Tuning a minibinder against a YbjN domain protein

The target, a YbjN domain-containing protein from Komagataeibacter: MKFDCEIKIIGNEKEAFCHMVDLMKDIGFSLFDHNGVIVSLVFDGDHNVAQWNVPKNEMLDKRPRDLTCLNKGSIDDFYRDIGNGCLKNIQFWRELGHNLFVTWQVKDSYVLYEIGLDGWNKEESIQIVSGMVRFILEFYKGARDLDNVFSLSTE

The starting design, an 84-residue minibinder: DRDRFFVELARPNKDKEDEKVEKLEVRAVPFESVEEVIKFLEELLFEAEDDDRIRLKIKRDPETGTLRATVEFSSKKDEKEVEE

Computed backbone of the complex, before any changes:
């Protein structure tokens, strides 16, 4: 059974992304991978992995020679690029287990996030989904004008 | 309060010949808390079989401000055609 979630987060692209990071942190996921790198992928016919190298602890870029890595320097530079629409996806990481792959679409008053739970077992997926729903219900407490703030599909 | 939650449940008939979608349960009384909703959701997803398909949507009713969950179940067996 595979889970796929959609979440609407109010705000412009940068504001909504900050809330997505808060959601992910609340359920135990980090923006940084195990090497202290923020990962966003580029899929093209001549596929290359584009990685953001924003050091969590002043770590240097450690990309393999067959990968393209974009070192933007600071976390502030990363969030500026989010706000400018330069990224189309992101990965969130736990200490153990798989990553979460997140894509999104910017709308007039909110951002629509899609979160795939590929690689997670059922029990783990239920716990992750439950954490997302709890955050959404608490975050949107008192909100008035969004329908379908959370959608879950299983396969 | 406007943060109350209603859940409507529907389970499609697993038999393709019947094609009817039957509601499994309708709860018209709001949940008392977010925690109640989460426990309900966790049990619902845990009880699902591997060949079930679940669609859950949570939306806010614009007139009353209440959150509503719509849950739809179907079986892959019921939806899967014999392909070969």
């Amino acid at each position: 059974m595979k889970f796929d979630c959609e979440i609407k987060i109010i705000g412009n692209e940068k504001e909504a992304f900050c809330h997505m990071v808060d959601l992910m942190k609340d359920i135990g996921f980090s923006l940084f991978d195990h090497n202290g790198v923020i990962v966003s992928l580029v899929f093209d016919g001549d596929h290359n992995v584009a990685q953001w190298n924003v050091p969590k602890n002043e770590m240097l870029d450690k990309r393999p020679r067959d990968l393209t890595c974009l070192n933007k320097g600071s976390i502030d530079d990363f969030y500026r690029d989010i706000g400018n629409g330069c990224l189309k996806n992101i990965q969130f990481w736990r200490e153990l287990g798989h990553n979460l792959f997140v894509t999104w679409q910017v709308k007039d008053s909110y951002v629509l996030y899609e979160i795939g739970l590929d690689g997670w077992n059922k029990e783990e997926s239920i716990q992750i989904v439950s954490g997302m729903v709890r955050f959404i219900l608490e975050f949107y407490k008192g909100a008035r004008d969004l329908d379908n703030v959370f959608s879950l599909s299983t396969e | 309060d406007r943060d109350r939650f209603f859940v409507e449940l529907a389970r499609p008939n697993k038999d393709k010949e019947d094609e009817k979608v039957e509601k499994l349960e309708v709860r018209a009384v709001p949940f008392e808390s977010v925690e109640e909703v989460i426990k309900f959701l966790e049990e619902l997803l845990f009880e699902a079989e591997d060949d079930d398909r679940i669609r859950l949507k949570i939306k806010r009713d614009p007139e009353t401000g209440t959150l509503r969950a719509t849950v739809e179940f179907s079986s892959k067996k019921d939806e899967k055609e014999v392909e070969e």

The site consisted of a target helix, roughly Lys122 to Tyr140, the loop after it, and a strand running from Val149 to Glu155. The binder laid its first helix along the target helix, with Val34, Val37, Ile38, Leu41 and Leu45 covering a largely nonpolar surface. Its second strand paired with the target strand through the backbones of Ile54, Leu56 and Ile58. Every structure and binding effect described here was computed, not measured.

Round one changed binder arginine 60 to lysine, and predicted binding held steady. Arg60, at the end of the pairing strand, had hydrogen-bonded to the backbone of target Tyr140 and rested against Ala143 and Arg144. Lysine kept the positive charge and bonded to the backbone of Lys141 and Ala143 instead, apparently an even exchange. The starting design remained the running best.

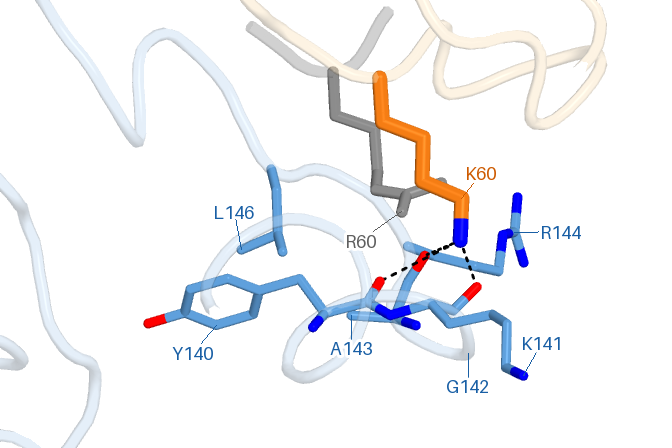
Arginine 60 to lysine beside target Tyr140 to Arg144 and Leu146, with the old side chain gray, the new one orange and target residues blue. Only one of the repeated predictions is pictured each time, with dashes for its possible hydrogen bonds; the text goes by what most predictions agree on, which may be fewer bonds.

Round two combined alanine 48 to arginine with isoleucine 54 to glutamine, and the result was expected to be a far weaker binder. The backbone of Ala48, in the loop after the helix, had bonded to target Lys122, while Ile54 had paired with Thr154. The mutant could not be placed reliably on the target. A positive charge near Lys122 or a less strand-friendly residue at 54 might be responsible, but the two were not separated.

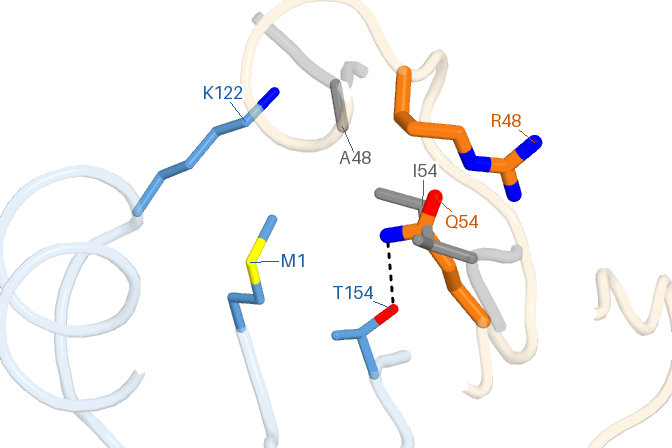
Isoleucine 54 to glutamine and alanine 48 to arginine, with target Met1, Lys122 and Thr154.

Arginine 60 to leucine, in round three, left the design about level by the score. Leucine gave up the hydrogen bond to target Tyr140, but it lay against Ala143 and Leu146 and formed a backbone bond with the latter. A positive charge seemed dispensable here, though removing it earned nothing.

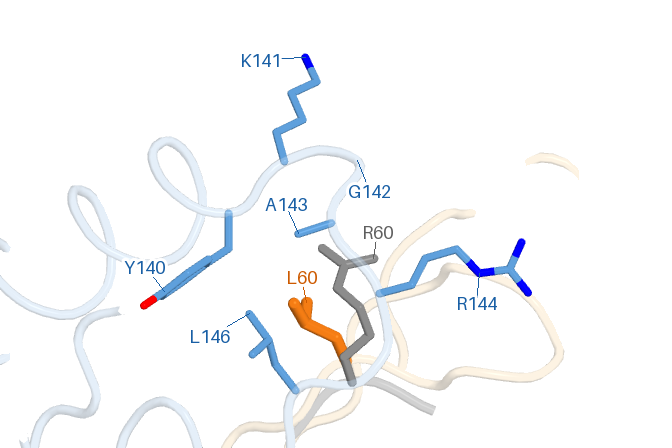
Arginine 60 to leucine, with target Tyr140 to Arg144 and Leu146.

In round four, lysine 59 to glycine was predicted to boost binding. Lys59, on the pairing strand, had leaned on target Asp147, whereas glycine only grazed Leu137 and Val149. The gains came elsewhere: binder Leu41 reached Val129, Lys57 met Asn148, and the backbone of Asp52 bonded to Thr154. Glycine usually destabilizes a strand, but here its small size or flexibility may have let the binder settle more closely. This design became the running best.

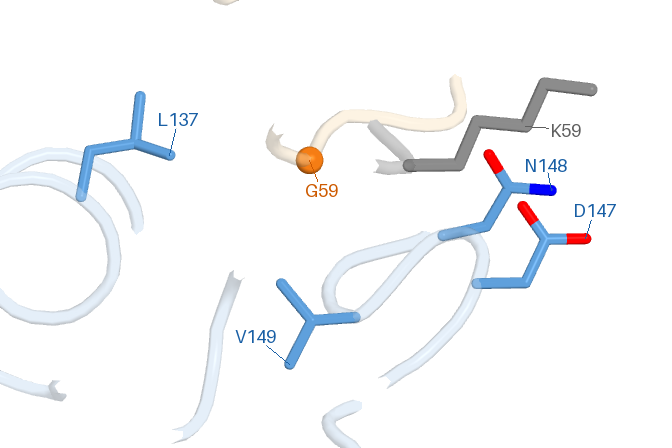
Lysine 59 to glycine, with target Leu137, Asp147, Asn148 and Val149.

Round five turned glutamate 49 to phenylalanine, and the modelled interaction got weaker. Both versions of this loop residue merely brushed target Met1, so the ring found no pocket to fill. The backbone bonds from binder Leu45 to Lys122 and from Asp52 to Thr154 disappeared, perhaps because the loop shifted, although the contacts gave no clear cause.

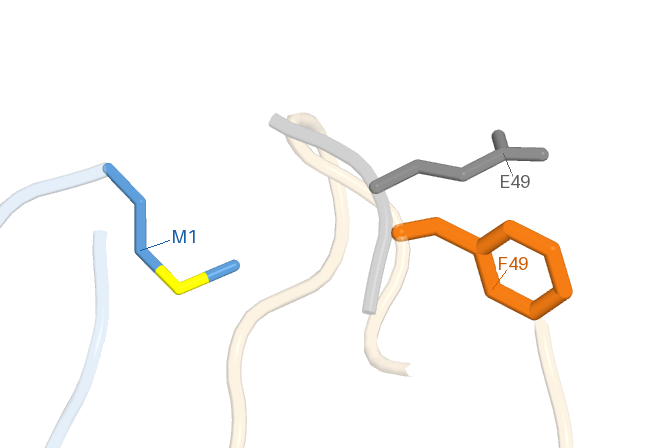
Glutamate 49 to phenylalanine, with target Met1.

Valine 37 to tyrosine and lysine 57 to tyrosine came together in round six, and the design was inferior by the score. On the helix, Tyr37 added target Val133 to the existing Leu137 contact, and on the strand, Tyr57 added Ser151 to Asn148. However, binder Leu41 lost Val129 and Asp52 lost Thr154. One or both rings may have reached more surface at the expense of the overall fit.

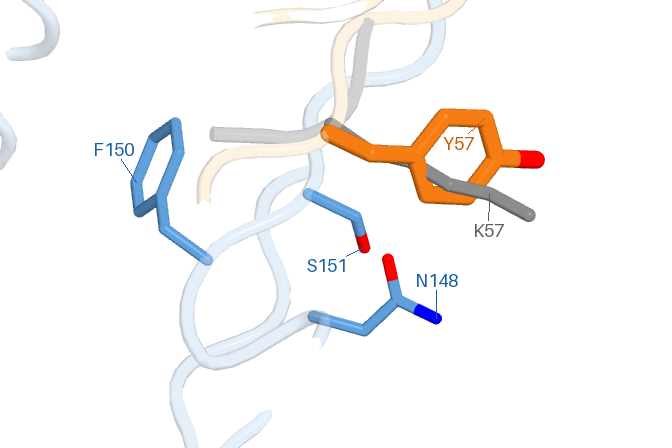
Lysine 57 to tyrosine, with target Asn148, Phe150 and Ser151.

Round seven paired glycine 59 to methionine with proline 62 to glutamine, which was predicted to diminish binding. Met59 made only glancing contact with target Asn148. Gln62 bonded to the backbone of Arg144, which proline had hardly reached, but binder Leu41 again slipped off Val129. The result fitted a preference for little bulk at 59, though losing the loop's rigid proline could also explain it.

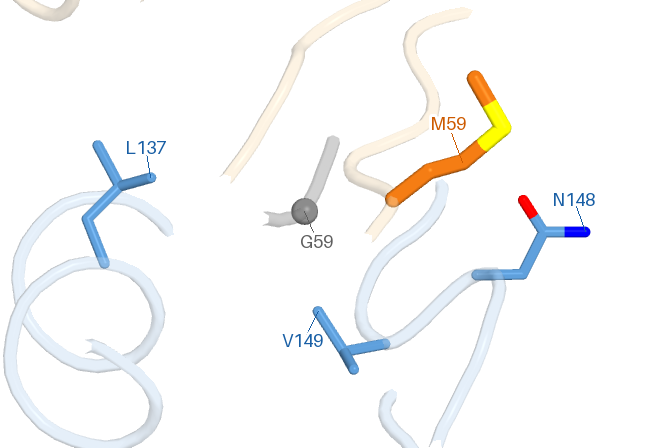
Glycine 59 to methionine, with target Leu137, Asn148 and Val149.

With leucine 45 to glutamine and alanine 48 to glutamate in round eight, the modelled interaction became much weaker. Leu45 had nestled among target Phe3, Ile126 and Leu152, where helix and sheet meet. Gln45 left that patch and only skimmed Lys122. Glu48 lost alanine's backbone bond to Lys122 and most of its contact with Met1, and binder Glu42 came away from Ser130. A polar group facing an oily patch was a plausible cause, but both mutations were suspects.

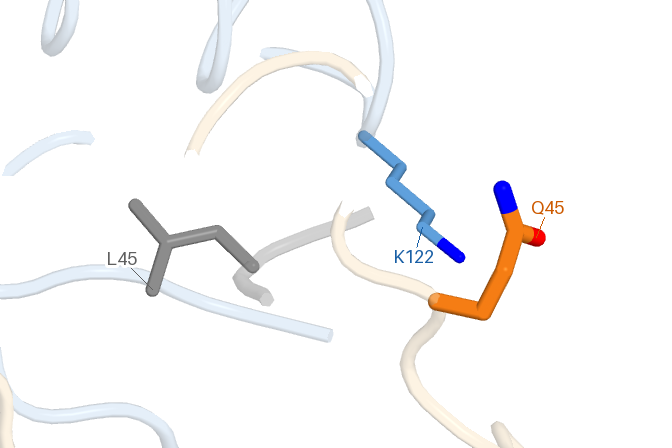
Leucine 45 to glutamine near target Lys122, with the old binder laid onto the new pose.

Round nine made a single mutation, leucine 45 to asparagine, and the design was far inferior by the score. Asn45 touched target Lys122 and Ile126 but lost Phe3, Leu152 and the backbone bond to Lys122. Asparagine is close to leucine in size, so its polarity, and perhaps its poorer fit to a helix, probably did the damage. A polar residue here was enough to cause a large predicted loss.

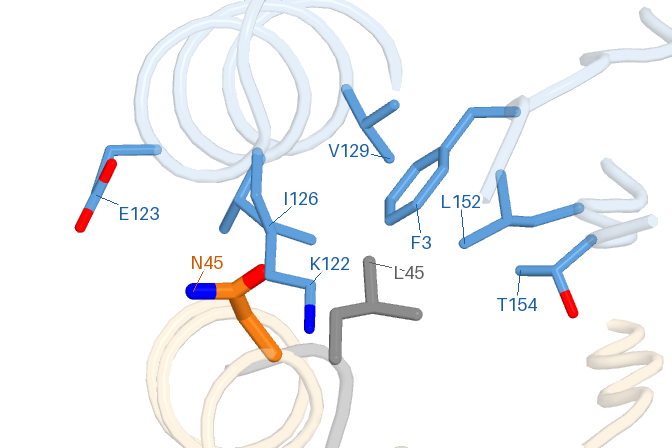
Leucine 45 to asparagine, with target Phe3, Lys122, Glu123, Ile126, Val129, Leu152 and Thr154.

In round ten, isoleucine 38 to valine plus arginine 68 to asparagine gave a design expected to be a weaker binder. The shorter Val38 kept target Ser130 and Arg134 but no longer reached Val133. Arg68, on the binder's third strand, had formed a salt bridge with Asp147, and neutral asparagine made no lasting contact. Either loss could have mattered.

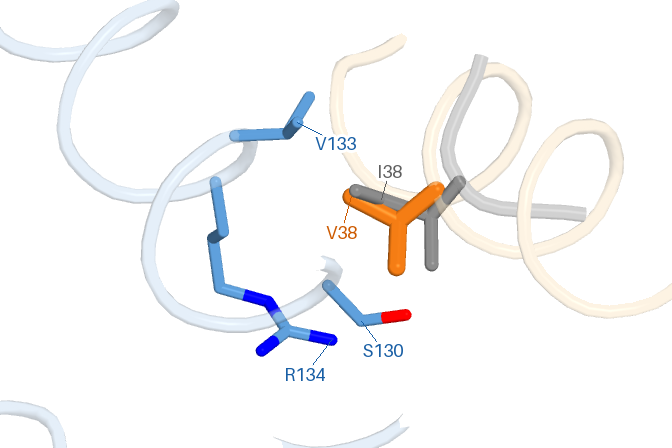
Isoleucine 38 to valine, with target Ser130, Val133 and Arg134.

Round eleven joined glutamate 35 to glutamine with isoleucine 54 to alanine, and the pair was predicted to diminish binding sharply. Removing the charge at 35 relieved a close approach to the like-charged target Glu138, but it also broke the salt bridge with Arg134. Ala54 kept its backbone bonds to Thr154, although alanine supports a strand less well than isoleucine, and nearby Asp52 lost its bond. Neither mutation was tested alone.

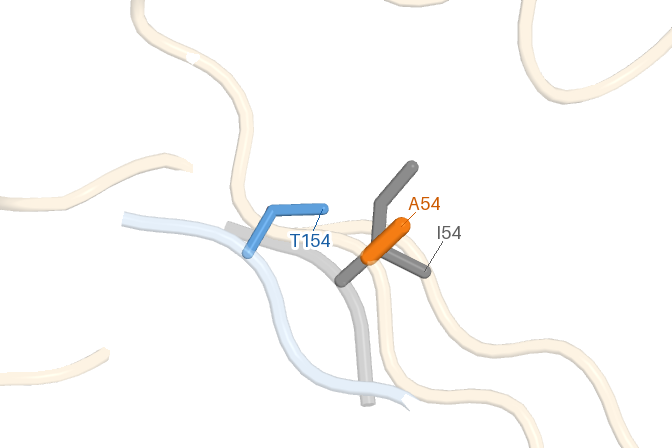
Isoleucine 54 to alanine, with target Thr154.

Glutamate 49 to threonine, in round twelve, made no real difference to predicted binding. Threonine had as little contact with target Met1 as glutamate did. Binder Asp50 gained a bond to the Met1 backbone, while Asp52 lost its bond to Thr154. Position 49 thus seemed to accept a small polar residue more readily than a large ring, without needing a charge.

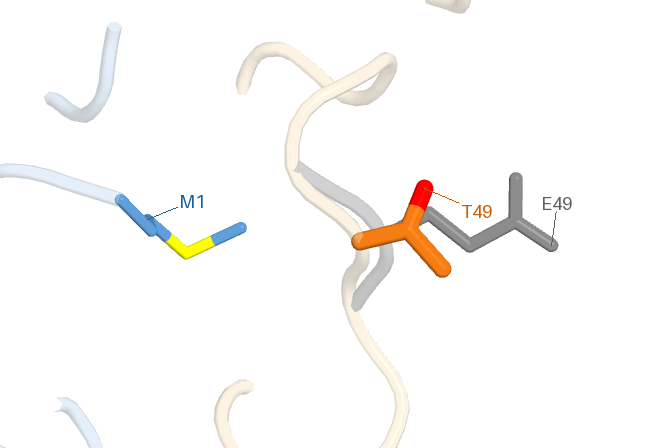
Glutamate 49 to threonine, with target Met1.

Round thirteen tried isoleucine 38 to valine alone, and the modelled interaction stayed about as strong. The contact with target Val133 vanished again, as did that between binder Leu41 and Val129, with no evident cost. This suggested that the loss in round ten came from replacing Arg68 and its salt bridge, either by itself or in combination with the valine.

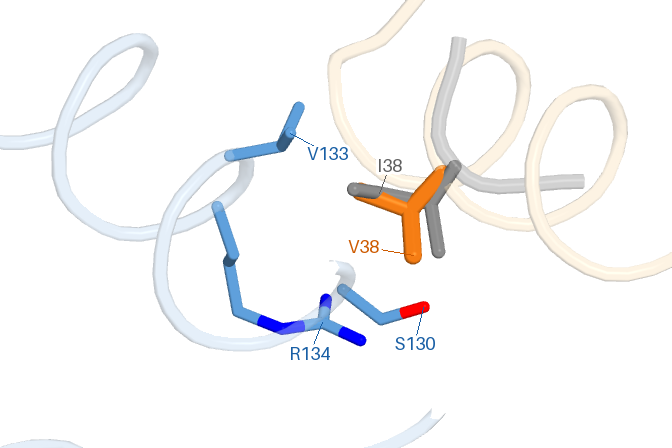
Isoleucine 38 to valine, with target Ser130, Val133 and Arg134.

Leucine 45 to phenylalanine, in round fourteen, was neither superior nor inferior by the score. The ring kept target Phe3, Ile126 and Leu152, preserved the backbone bond to Lys122, and also reached Thr154. Set beside the polar substitutions, this implied that the patch needed hydrophobic cover but did not reward extra size.

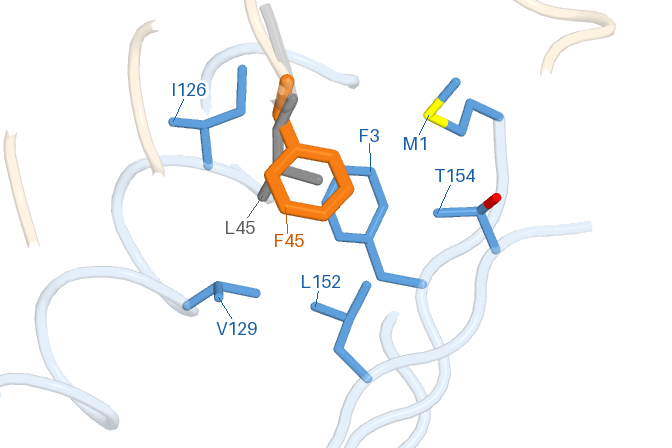
Leucine 45 to phenylalanine, with target Met1, Phe3, Ile126, Val129, Leu152 and Thr154.

Round fifteen changed arginine 60 to methionine, and predicted binding was essentially unchanged. In the running best, Arg60 bonded to the backbone of target Leu137 and lay against Arg144. Methionine traded these for a backbone bond with Leu146. As with lysine and leucine, the target loop appeared to offer interchangeable contacts.

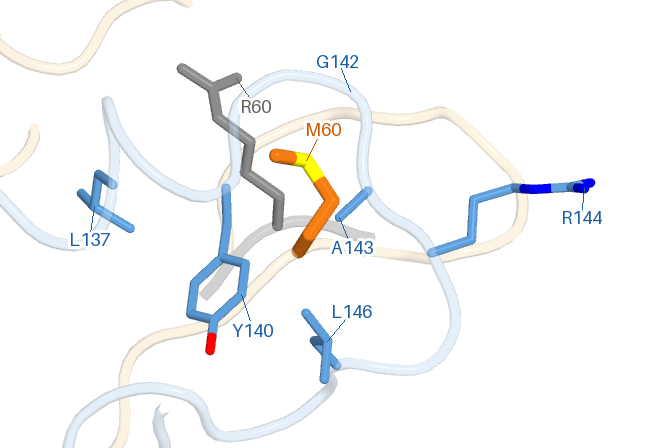
Arginine 60 to methionine, with target Leu137, Tyr140, Gly142, Ala143, Arg144 and Leu146.

Round sixteen brought valine 34 to isoleucine and lysine 57 to aspartate, and the design was expected to be a stronger binder. Ile34 met the same target residues as valine, Arg134, Leu137 and Glu138, with slightly more nonpolar bulk. Asp57 kept Asn148 and added a hydrogen bond to Ser151, a hydroxyl well suited to a short carboxylate. Binder Arg55 also bonded to Ser153, and Glu35 no longer sat close to Glu138. The credit could not be divided, and both mutations were carried forward.

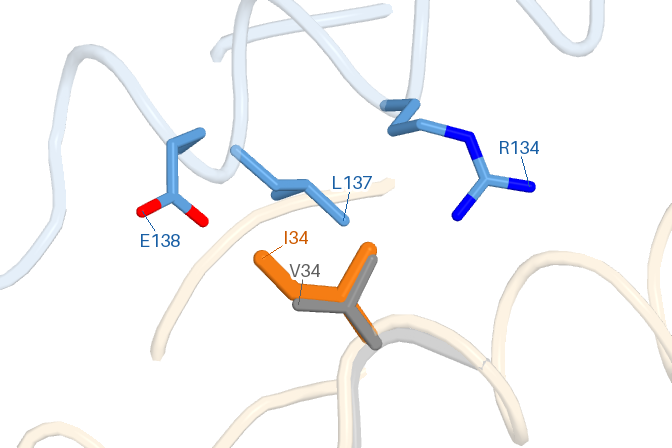
Valine 34 to isoleucine, with target Arg134, Leu137 and Glu138.

That design was the best overall. With isoleucine 34, aspartate 57 and glycine 59, it had a confidently modelled interface and was predicted to bind far more strongly than the start.

Its sequence: DRDRFFVELARPNKDKEDEKVEKLEVRAVPFESIEEVIKFLEELLFEAEDDDRIRLDIGRDPETGTLRATVEFSSKKDEKEVEE

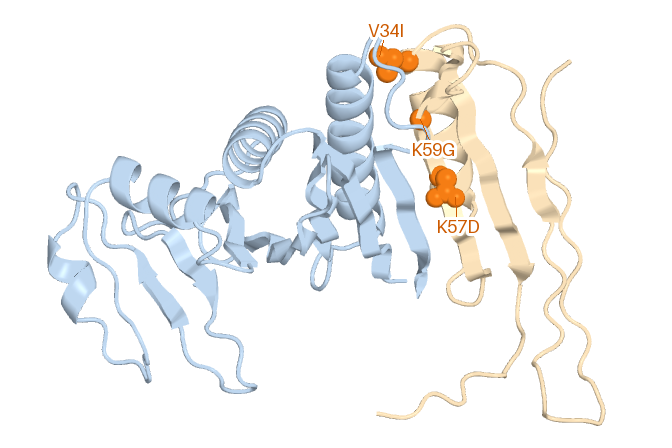
The whole final complex, with the target pale blue, the binder pale orange and side chains that differ from the start as orange spheres.

For this target, the predictions favored a hydrophobic helix face beside a paired strand. Binder position 45 needed a sizeable nonpolar residue, leucine or phenylalanine, against target Phe3, Ile126 and Leu152. Aliphatic residues at 34, 37, 38 and 41 covered the target helix around Val133 and Leu137, with valine also tolerated at 38. Ile54, Leu56 and Ile58 carried the backbone pairing. Glycine was preferred to lysine at 59, and aspartate at 57 did well together with isoleucine at 34, while position 60 was permissive.

The predictions argued most clearly against a polar residue at 45, and also against phenylalanine at 49. On the less certain evidence of paired mutations, they favored keeping Ala48 and Ile54, avoiding tyrosines at 37 and 57 together, and preserving the salt bridges from binder Glu35 to target Arg134 and from binder Arg68 to target Asp147.